The target is RNA polymerase subunit sigma-24 from Microbacteriaceae, possibly a single domain of it.

Target sequence: MGMLDWLHRPLHHRAVHVFRRAAECGDGERLAALLDPGVAVVVDAGDLEQPRIRVVHGAYEAIALLTHGMAAKPGLIIDERSVNAQAGLMLSRGGETIAAMTVDFTRGLISMVWIRLRPEKLRHWNEV

Starting minibinder sequence: MEEEKEIIEALEPFLQEFLKVIRKRIKELEEDEEKFKKFREEAYKAMDELAEKYRKRYPDNKSAKNLLANLIRRFARHAFNMPYFDREERRRR

Structure prediction before any mutation:
């Protein structure tokens, strides 16, 4: 981790907060302002021995996926917390964590979104 | 048709196999911190080298280069830092 990364940590927490709020509200325009046009969302699903990786590329596609998974729903709770020593989000439902997320930035915009899904909760993100 | 779609289609199976290998190795090394750290650094280096090879295939496509730099290079960190539900869930209180 470089010196500049250390100095940017407080800004990353605020950026994650703004990102969470936009996604919870289904605010696609606000999300578009936060996302790099070439953003990639990596969905890491499946069990320990049979991982499944899906990569969604592009802001439009990312917004659709993020708003579907993060928009306010009965029982869905999104907490801002450290995920493996990075600013991140934890999604819970019924008192059980169902997903962990982190984001990466390039030139102030979100360029990567990393999502690890609890294997038995895949239907939350894939129910369309 | 689009180079980015081609990159993603080619990489997804590799990333899945890479993740399977990483998670198995993490479990094998969970009580040997020195070997774990060495393995992690070797994996980071291997992914950096892979990202460079892919970037050379798309010399004139800035979007493809940016995708490769973000996806391949950072995937190893995801594999080591986001094994959530494997290790971190058990430690989370």
């Amino acid at each position: 981790m470089g010196m500049l990364d250390w100095l940017h940590r407080p800004l990353h927490h605020r950026a994650v907060h703004v990102f969470r709020r936009a996604a919870e509200c289904g605010d696609g325009e606000r999300l578009a302002a936060l996302l790099d046009p070439g953003v990639a969302v990596v969905v890491d699903a499946g069990d320990l021995e049979q991982p499944r990786i899906r990569v969604v590329h592009g802001a439009y596609e990312a917004i659709a996926l993020l708003t579907h998974g993060m928009a306010a729903k009965p029982g869905l709770i999104i907490d801002e917390r450290s995920v493996n020593a990075q600013a991140g989000l934890m999604l819970s439902r019924g008192g059980e964590t169902i997903a962990a997320m982190t984001v990466d930035f390039t030139r102030g915009l979100i360029s990567m979104v990393w999502i690890r899904l609890r294997p038995e909760k895949l239907r939350h993100w894939n129910e369309v | 048709m689009e180079e980015e779609k081609e990159i993603i289609e080619a990489l997804e199976p590799f990333l899945q196999e890479f993740l399977k290998v990483i998670r198995k190795r993490i479990k094998e090394l969970e009580e040997d911190e020195e070997k774990f750290k060495k393995f992690r650094e070797e994996a980071y280096k291997a992914m950096d080298e892979l990202a460079e090879k892919y970037r050379k295939r798309y010399p004139d496509n800035k979007s493809a280069k940016n995708l490769l730099a973000n996806l391949i290079r950072r995937f190893a960190r995801h594999a080591f830092n986001m094994p959530y539900f494997d290790r971190e869930e058990r430690r989370r209180r």

All structures and binding changes described here are computational predictions, not experimental observations.

Step 1 is L19V. Leu19, in the binder's first helix, rests against the target's Pro51 and Ile53. As far as predicted binding goes, the mutation is detrimental, and the starting design remains the incumbent. Valine reaches the same residues, but binder His78 loses its hydrogen bond to target Asp44. A shorter, β-branched side chain probably fills this hydrophobic spot less well and suits a helix less.

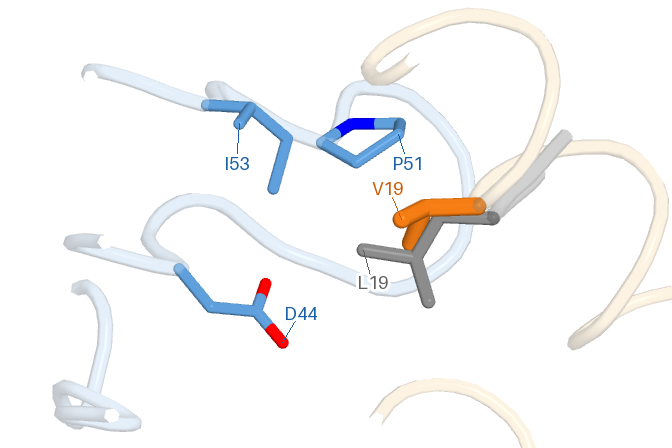
L19V beside target Asp44, Pro51 and Ile53, with the old side chain in gray, the new one in orange and target residues in blue. Throughout, dashed lines are the polar contacts of just the one model drawn; the description keeps to bonds found in a majority of the models.

Step 2 is N66E, in the binder's third helix, where Asn66 has no lasting contact with the target. Grafting it onto the incumbent leaves the modelled grip about the same, and it is not kept. Glu66 forms a salt bridge with target Arg107, but an ion pair at the rim may gain little over leaving both charges in water.

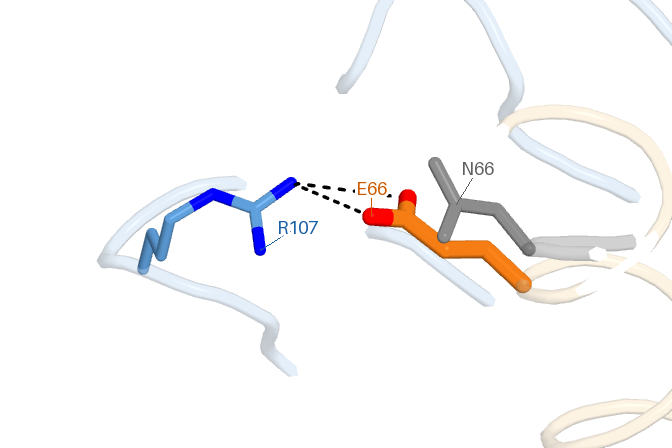
N66E with target Arg107.

Step 3 is L19A+R40E. Binder Leu19 touches target Pro51 and Ile53, while Arg40, in the binder's second helix, has no regular partner on the target. In this variant, predicted recognition is poorer. Ala19 keeps Pro51 but no longer reaches Ile53, and Glu40 stays out of contact. The charge reversal could contribute, though the result fits step 1 in suggesting that position 19 needs leucine's reach.

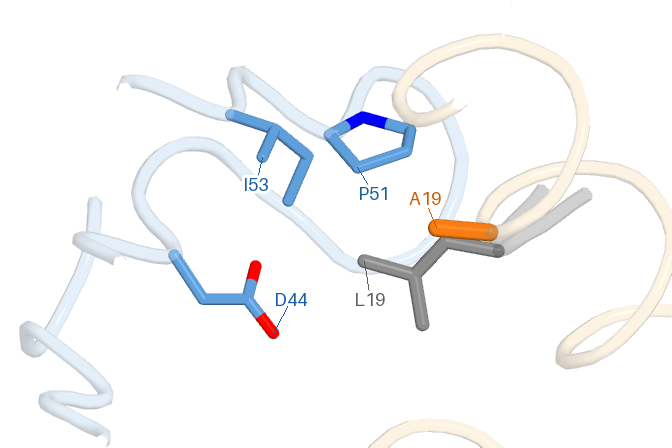
L19A with target Asp44, Pro51 and Ile53.

Step 4 is Q16E. Binder Gln16 lies against target Arg52 and Ile53 and hydrogen-bonds to the Ile53 backbone. For computed binding, the mutation is beneficial, and this variant becomes the incumbent. Glu16 preserves those interactions and adds target Pro51, while binder Glu88 picks up a salt bridge with target Arg118. Glutamate keeps glutamine's shape, and its negative charge plausibly suits a strand carrying Arg52 and Arg54.

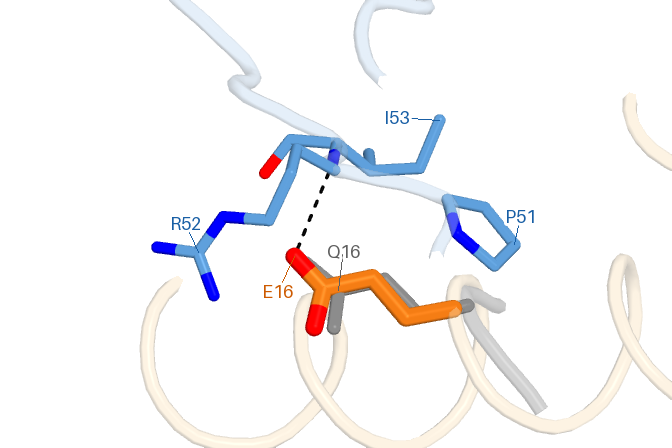
Q16E with target Pro51, Arg52 and Ile53.

Step 5 is F75Y. Phe75, in the binder's third helix, sits against target Ile53 and Trp114. Adding the mutation to the incumbent greatly loosens its predicted grip. The model finds no reliable binding arrangement, so there are no new contacts to interpret. One possibility is that the added hydroxyl finds neither room nor a hydrogen-bond partner in this nonpolar patch.

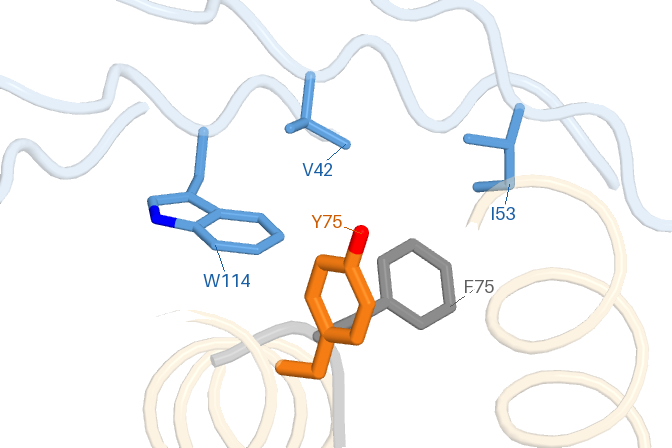
F75Y with target Val42, Ile53 and Trp114.

Step 6 is M82W. Binder Met82 lies across target Ala100, Thr102, Trp114 and Arg116. In this variant, modelled recognition is essentially intact, and the incumbent stays. Trp82 trades Trp114 for Val83 on the target, and the salt bridge between binder Glu88 and target Arg118 disappears. The larger ring seems to be accommodated here, with gains and losses roughly cancelling.

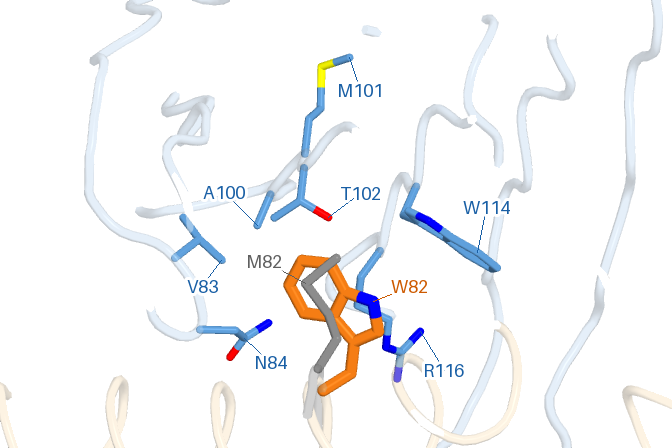
M82W with target Val83, Asn84, Ala100, Met101, Thr102, Trp114 and Arg116.

Step 7 is E16L+M82A. Binder Glu16 touches target Pro51, Arg52 and Ile53 and bonds to the Ile53 backbone, while Met82 covers the patch around target Ala100 and Arg116. As far as predicted binding goes, the pair is strongly detrimental. Leu16 keeps the same neighbors, but its side chain cannot make the hydrogen bond. Ala82 only grazes target Asp44, Trp114 and Arg116. Both the lost polar anchor and the lost nonpolar bulk are plausible causes, and this step cannot separate them.

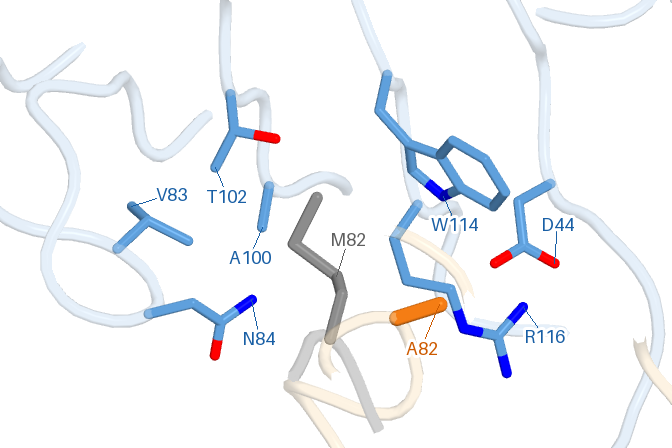
M82A with target Asp44, Val83, Asn84, Ala100, Thr102, Trp114 and Arg116.

Step 8 is L15A+P83A. Binder Leu15 touches target Ile53, and binder Pro83 makes no consistent target contact. Grafting the pair onto the incumbent improves its computed grip, and both mutations are carried forward with Q16E. Ala15 still meets Ile53, and Ala83 remains out of contact. Binder Glu12 gains target Ile53 and Arg54, and binder Leu71 gains target Met112, while Met82 gives up target Thr102 and Trp114. A smaller residue at 15 may let the first helix settle closer, and removing proline may regularize the third helix, but neither mutation is tested alone.

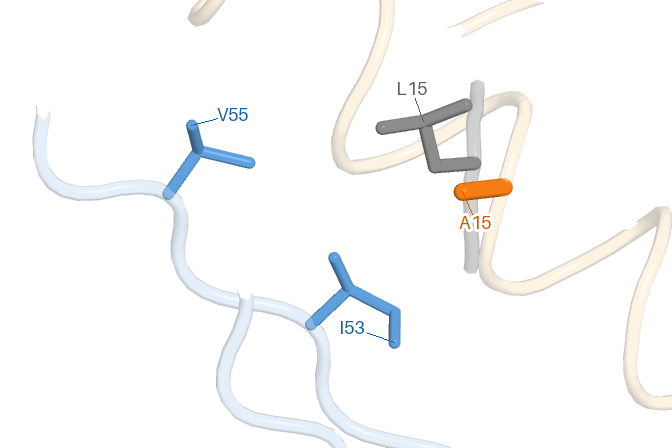
L15A with target Ile53 and Val55.

Step 9 is E89Y. Glu89, near the binder's C-terminus, hydrogen-bonds to target Thr97. In this variant, predicted recognition is much poorer. Tyr89 leans on Thr97 without the hydrogen bond, and binder Phe75 loses target Val42 and Ile53. Replacing a carboxylate with a bulky ring may disturb how the whole helix sits, although the local contacts do not explain that distant loss.

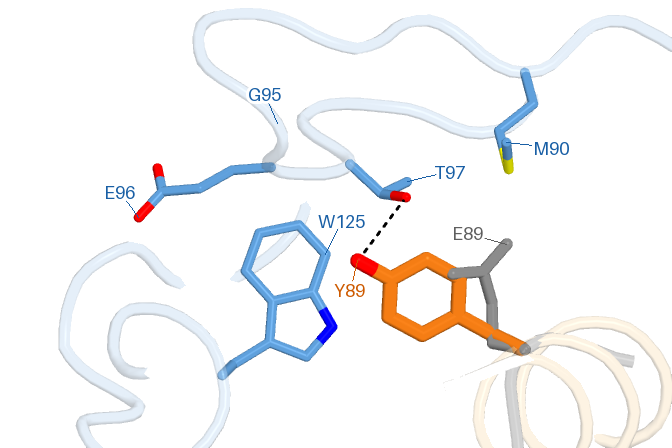
E89Y with target Met90, Gly95, Glu96, Thr97 and Trp125.

Step 10 is N66E+M82W. Binder Asn66 has no persistent target contact, and Met82 now touches target Ala100 and Arg116. For modelled binding, the combination is highly detrimental, although each mutation was about neutral on an earlier incumbent. Glu66 forms no salt bridge this time, and Trp82 adds target Val83 and Met101. Binder Phe75 again loses target Val42 and Ile53, and binder Glu89 loses its bond to target Thr97. The ring may be gaining local contact at the expense of the fit along the helix.

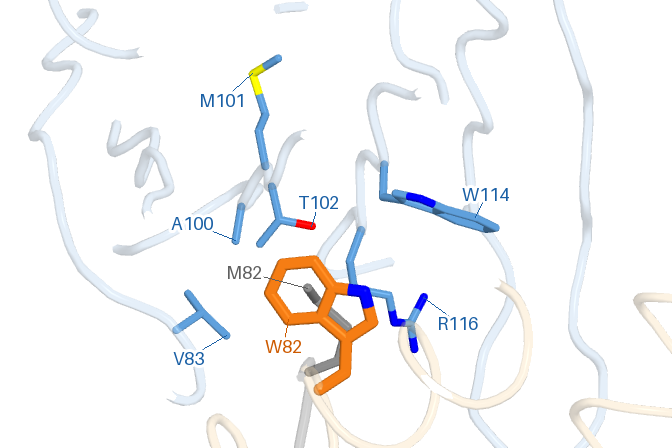
M82W with target Val83, Ala100, Met101, Thr102, Trp114 and Arg116.

Step 11 is R23W. Arg23, in the binder's first helix, forms a salt bridge with target Asp44 and touches Leu48, while lying near the like charge of target Arg116. Putting the mutation into the incumbent sharply weakens its predicted hold. Trp23 retains only Leu48, and binder Phe75 comes away from target Val42 and Ile53. The pairing with Asp44 is probably worth more than any relief from repulsion, though the ring's bulk could also be at fault.

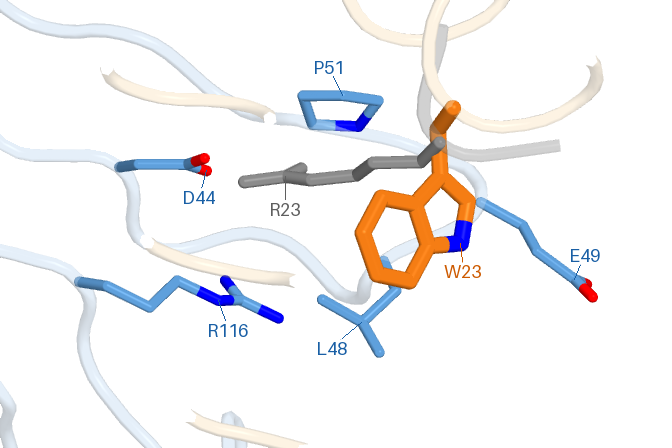
R23W with target Asp44, Leu48, Glu49, Pro51 and Arg116.

Step 12 is K20R+M82W. Binder Lys20 rests on target Pro51, and Met82 on target Ala100 and Arg116. In this variant, computed recognition is poorer. Arg20 keeps the Pro51 contact, Trp82 extends to target Arg118, and binder Glu89 gains a salt bridge with target Arg81. These additions apparently fail to offset Phe75 losing target Val42 and Ile53 once more.

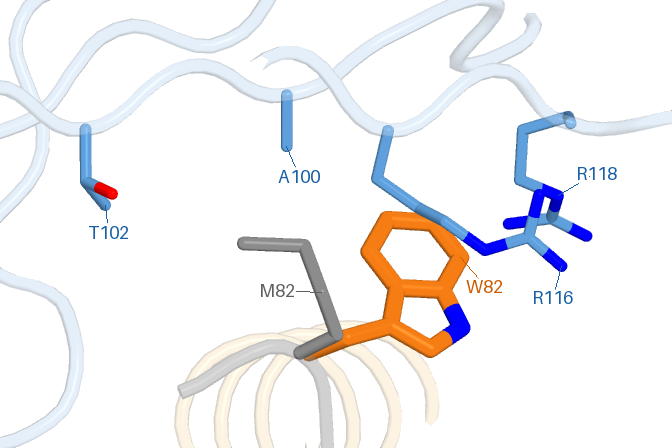
M82W with target Ala100, Thr102, Arg116 and Arg118.

Step 13 is H78N+M82W. Binder His78 hydrogen-bonds to target Asp44 and lies against Trp114, a helical turn from Met82 on target Ala100 and Arg116. As far as predicted binding goes, the pair is severely detrimental. The binder shifts on the target, with Asn78 bonding to Asp104 instead of Asp44 and Trp82 spreading onto Val83, Asn84, Thr102 and Trp114. Binder Arg74 loses its salt bridge with target Asp104 and its contact with Trp114. His78 may help hold the helix in register, but its role is confounded with that of Trp82.

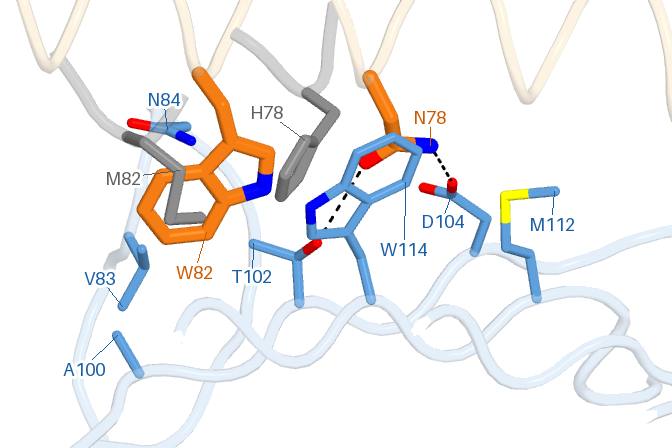
H78N+M82W with target Val83, Asn84, Ala100, Thr102, Asp104, Met112 and Trp114.

Step 14 is L71F+F75Y. Binder Leu71 contacts target Val55 and Met112, and Phe75 contacts target Val42, Ile53 and Trp114. Grafting both onto the incumbent greatly loosens its modelled grip. Phe71 now reaches Val42, while Tyr75 keeps only Trp114. Together with step 5, this suggests that the hydroxyl is poorly tolerated, though crowding by Phe71 may add to the loss.

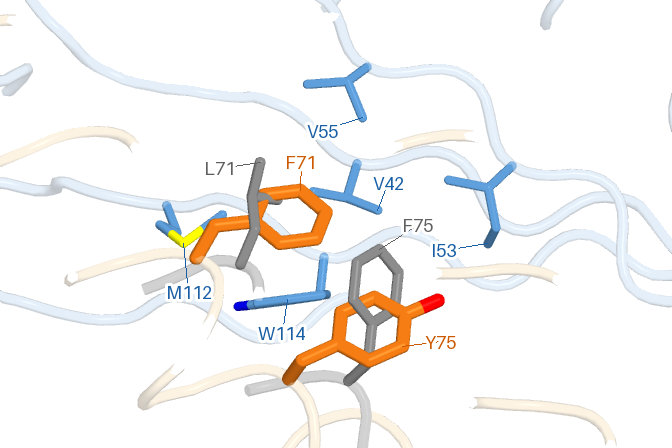
L71F+F75Y with target Val42, Ile53, Val55, Met112 and Trp114.

Step 15 is S63L+F85E. Binder Ser63 just brushes target His57, whereas Phe85 nestles among target Arg81, Val83, Met90, Ala100 and Thr102. In this variant, predicted recognition is far poorer. Leu63 remains marginal, Glu85 retains only Met90, and binder Phe75 loses target Val42 and Ile53. Putting a charge in place of a well-surrounded aromatic ring is the likelier cause, especially as no salt bridge with Arg81 forms to compensate.

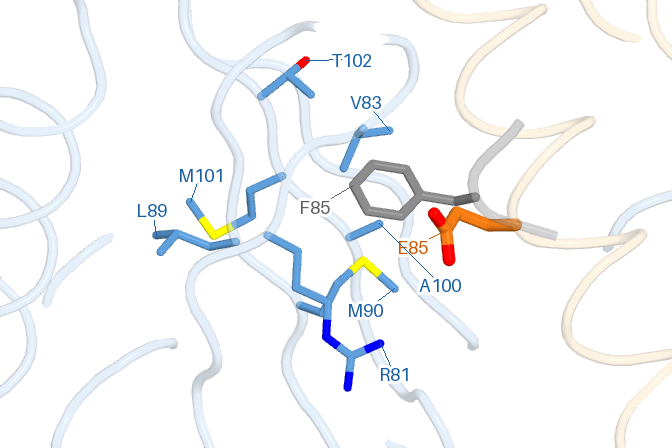
F85E with target Arg81, Val83, Leu89, Met90, Ala100, Met101 and Thr102.

Step 16 is M82W alone, replacing the binder methionine that touches target Ala100 and Arg116. For computed binding, it is strongly detrimental. Trp82 adds target Val83, but binder Phe75 loses target Val42 and Ile53, and His78 lies less closely against target Asp44. The same mutation was neutral in step 6, so the fit adopted after L15A+P83A seems to leave less room for the ring. Trp82 could therefore account for the losses in steps 10, 12 and 13 without implicating its partner mutations.

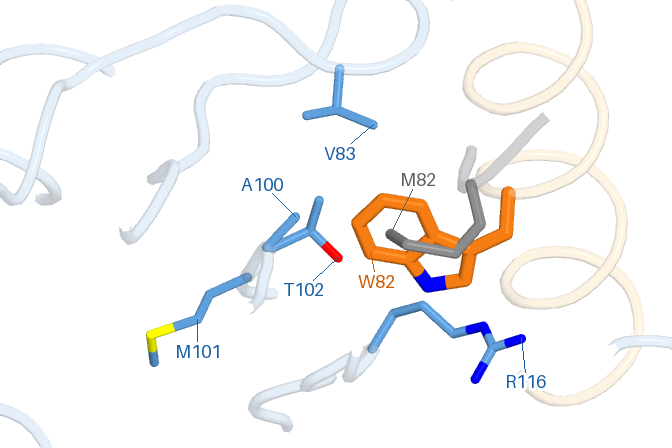
M82W with target Val83, Ala100, Met101, Thr102 and Arg116.

The best design overall is the incumbent from step 8, carrying L15A+Q16E+P83A. It is predicted to bind better than the starting design, with a confidently modelled interface in which Glu16 also forms a salt bridge with target Arg54.

Final sequence: MEEEKEIIEALEPFAEEFLKVIRKRIKELEEDEEKFKKFREEAYKAMDELAEKYRKRYPDNKSAKNLLANLIRRFARHAFNMAYFDREERRRR

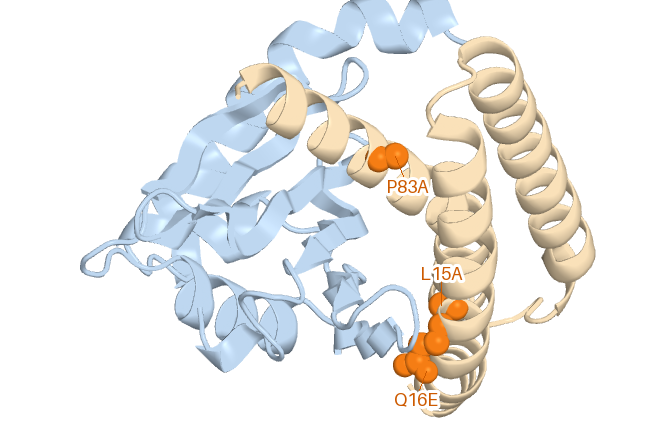
The whole final complex, with the target in pale blue, the binder in pale orange and the side chains that differ from the start as orange spheres.

The predictions favor a binder that lays its first and third helices across the target's strands, with a close nonpolar fit at the center. Phe75 should cover target Val42, Ile53 and Trp114, supported by Leu19 on Ile53 and Leu71 on Val55 and Met112. Farther along, they favor a flexible methionine at 82 against target Ala100 and Arg116, and an aromatic ring at 85 among Val83, Met90 and Thr102. Alanines at 15 and 83 are favored as a pair.

Around this center, the favored polar residues have specific target partners: Glu16 with the Ile53 backbone and Arg54, Arg23 and His78 with Asp44, and Glu89 with Thr97. Arg74, paired with target Asp104, also belongs to this network but is never mutated.

The predictions argue against shortening Leu19, adding a hydroxyl at 75, putting large rings at 23 or 89 and, less certainly, placing a charge at 85. Tryptophan at 82 is disfavored once the two alanines are present. Extra contacts at the edge bring no predicted benefit when they come with Phe75 slipping off target Val42 and Ile53.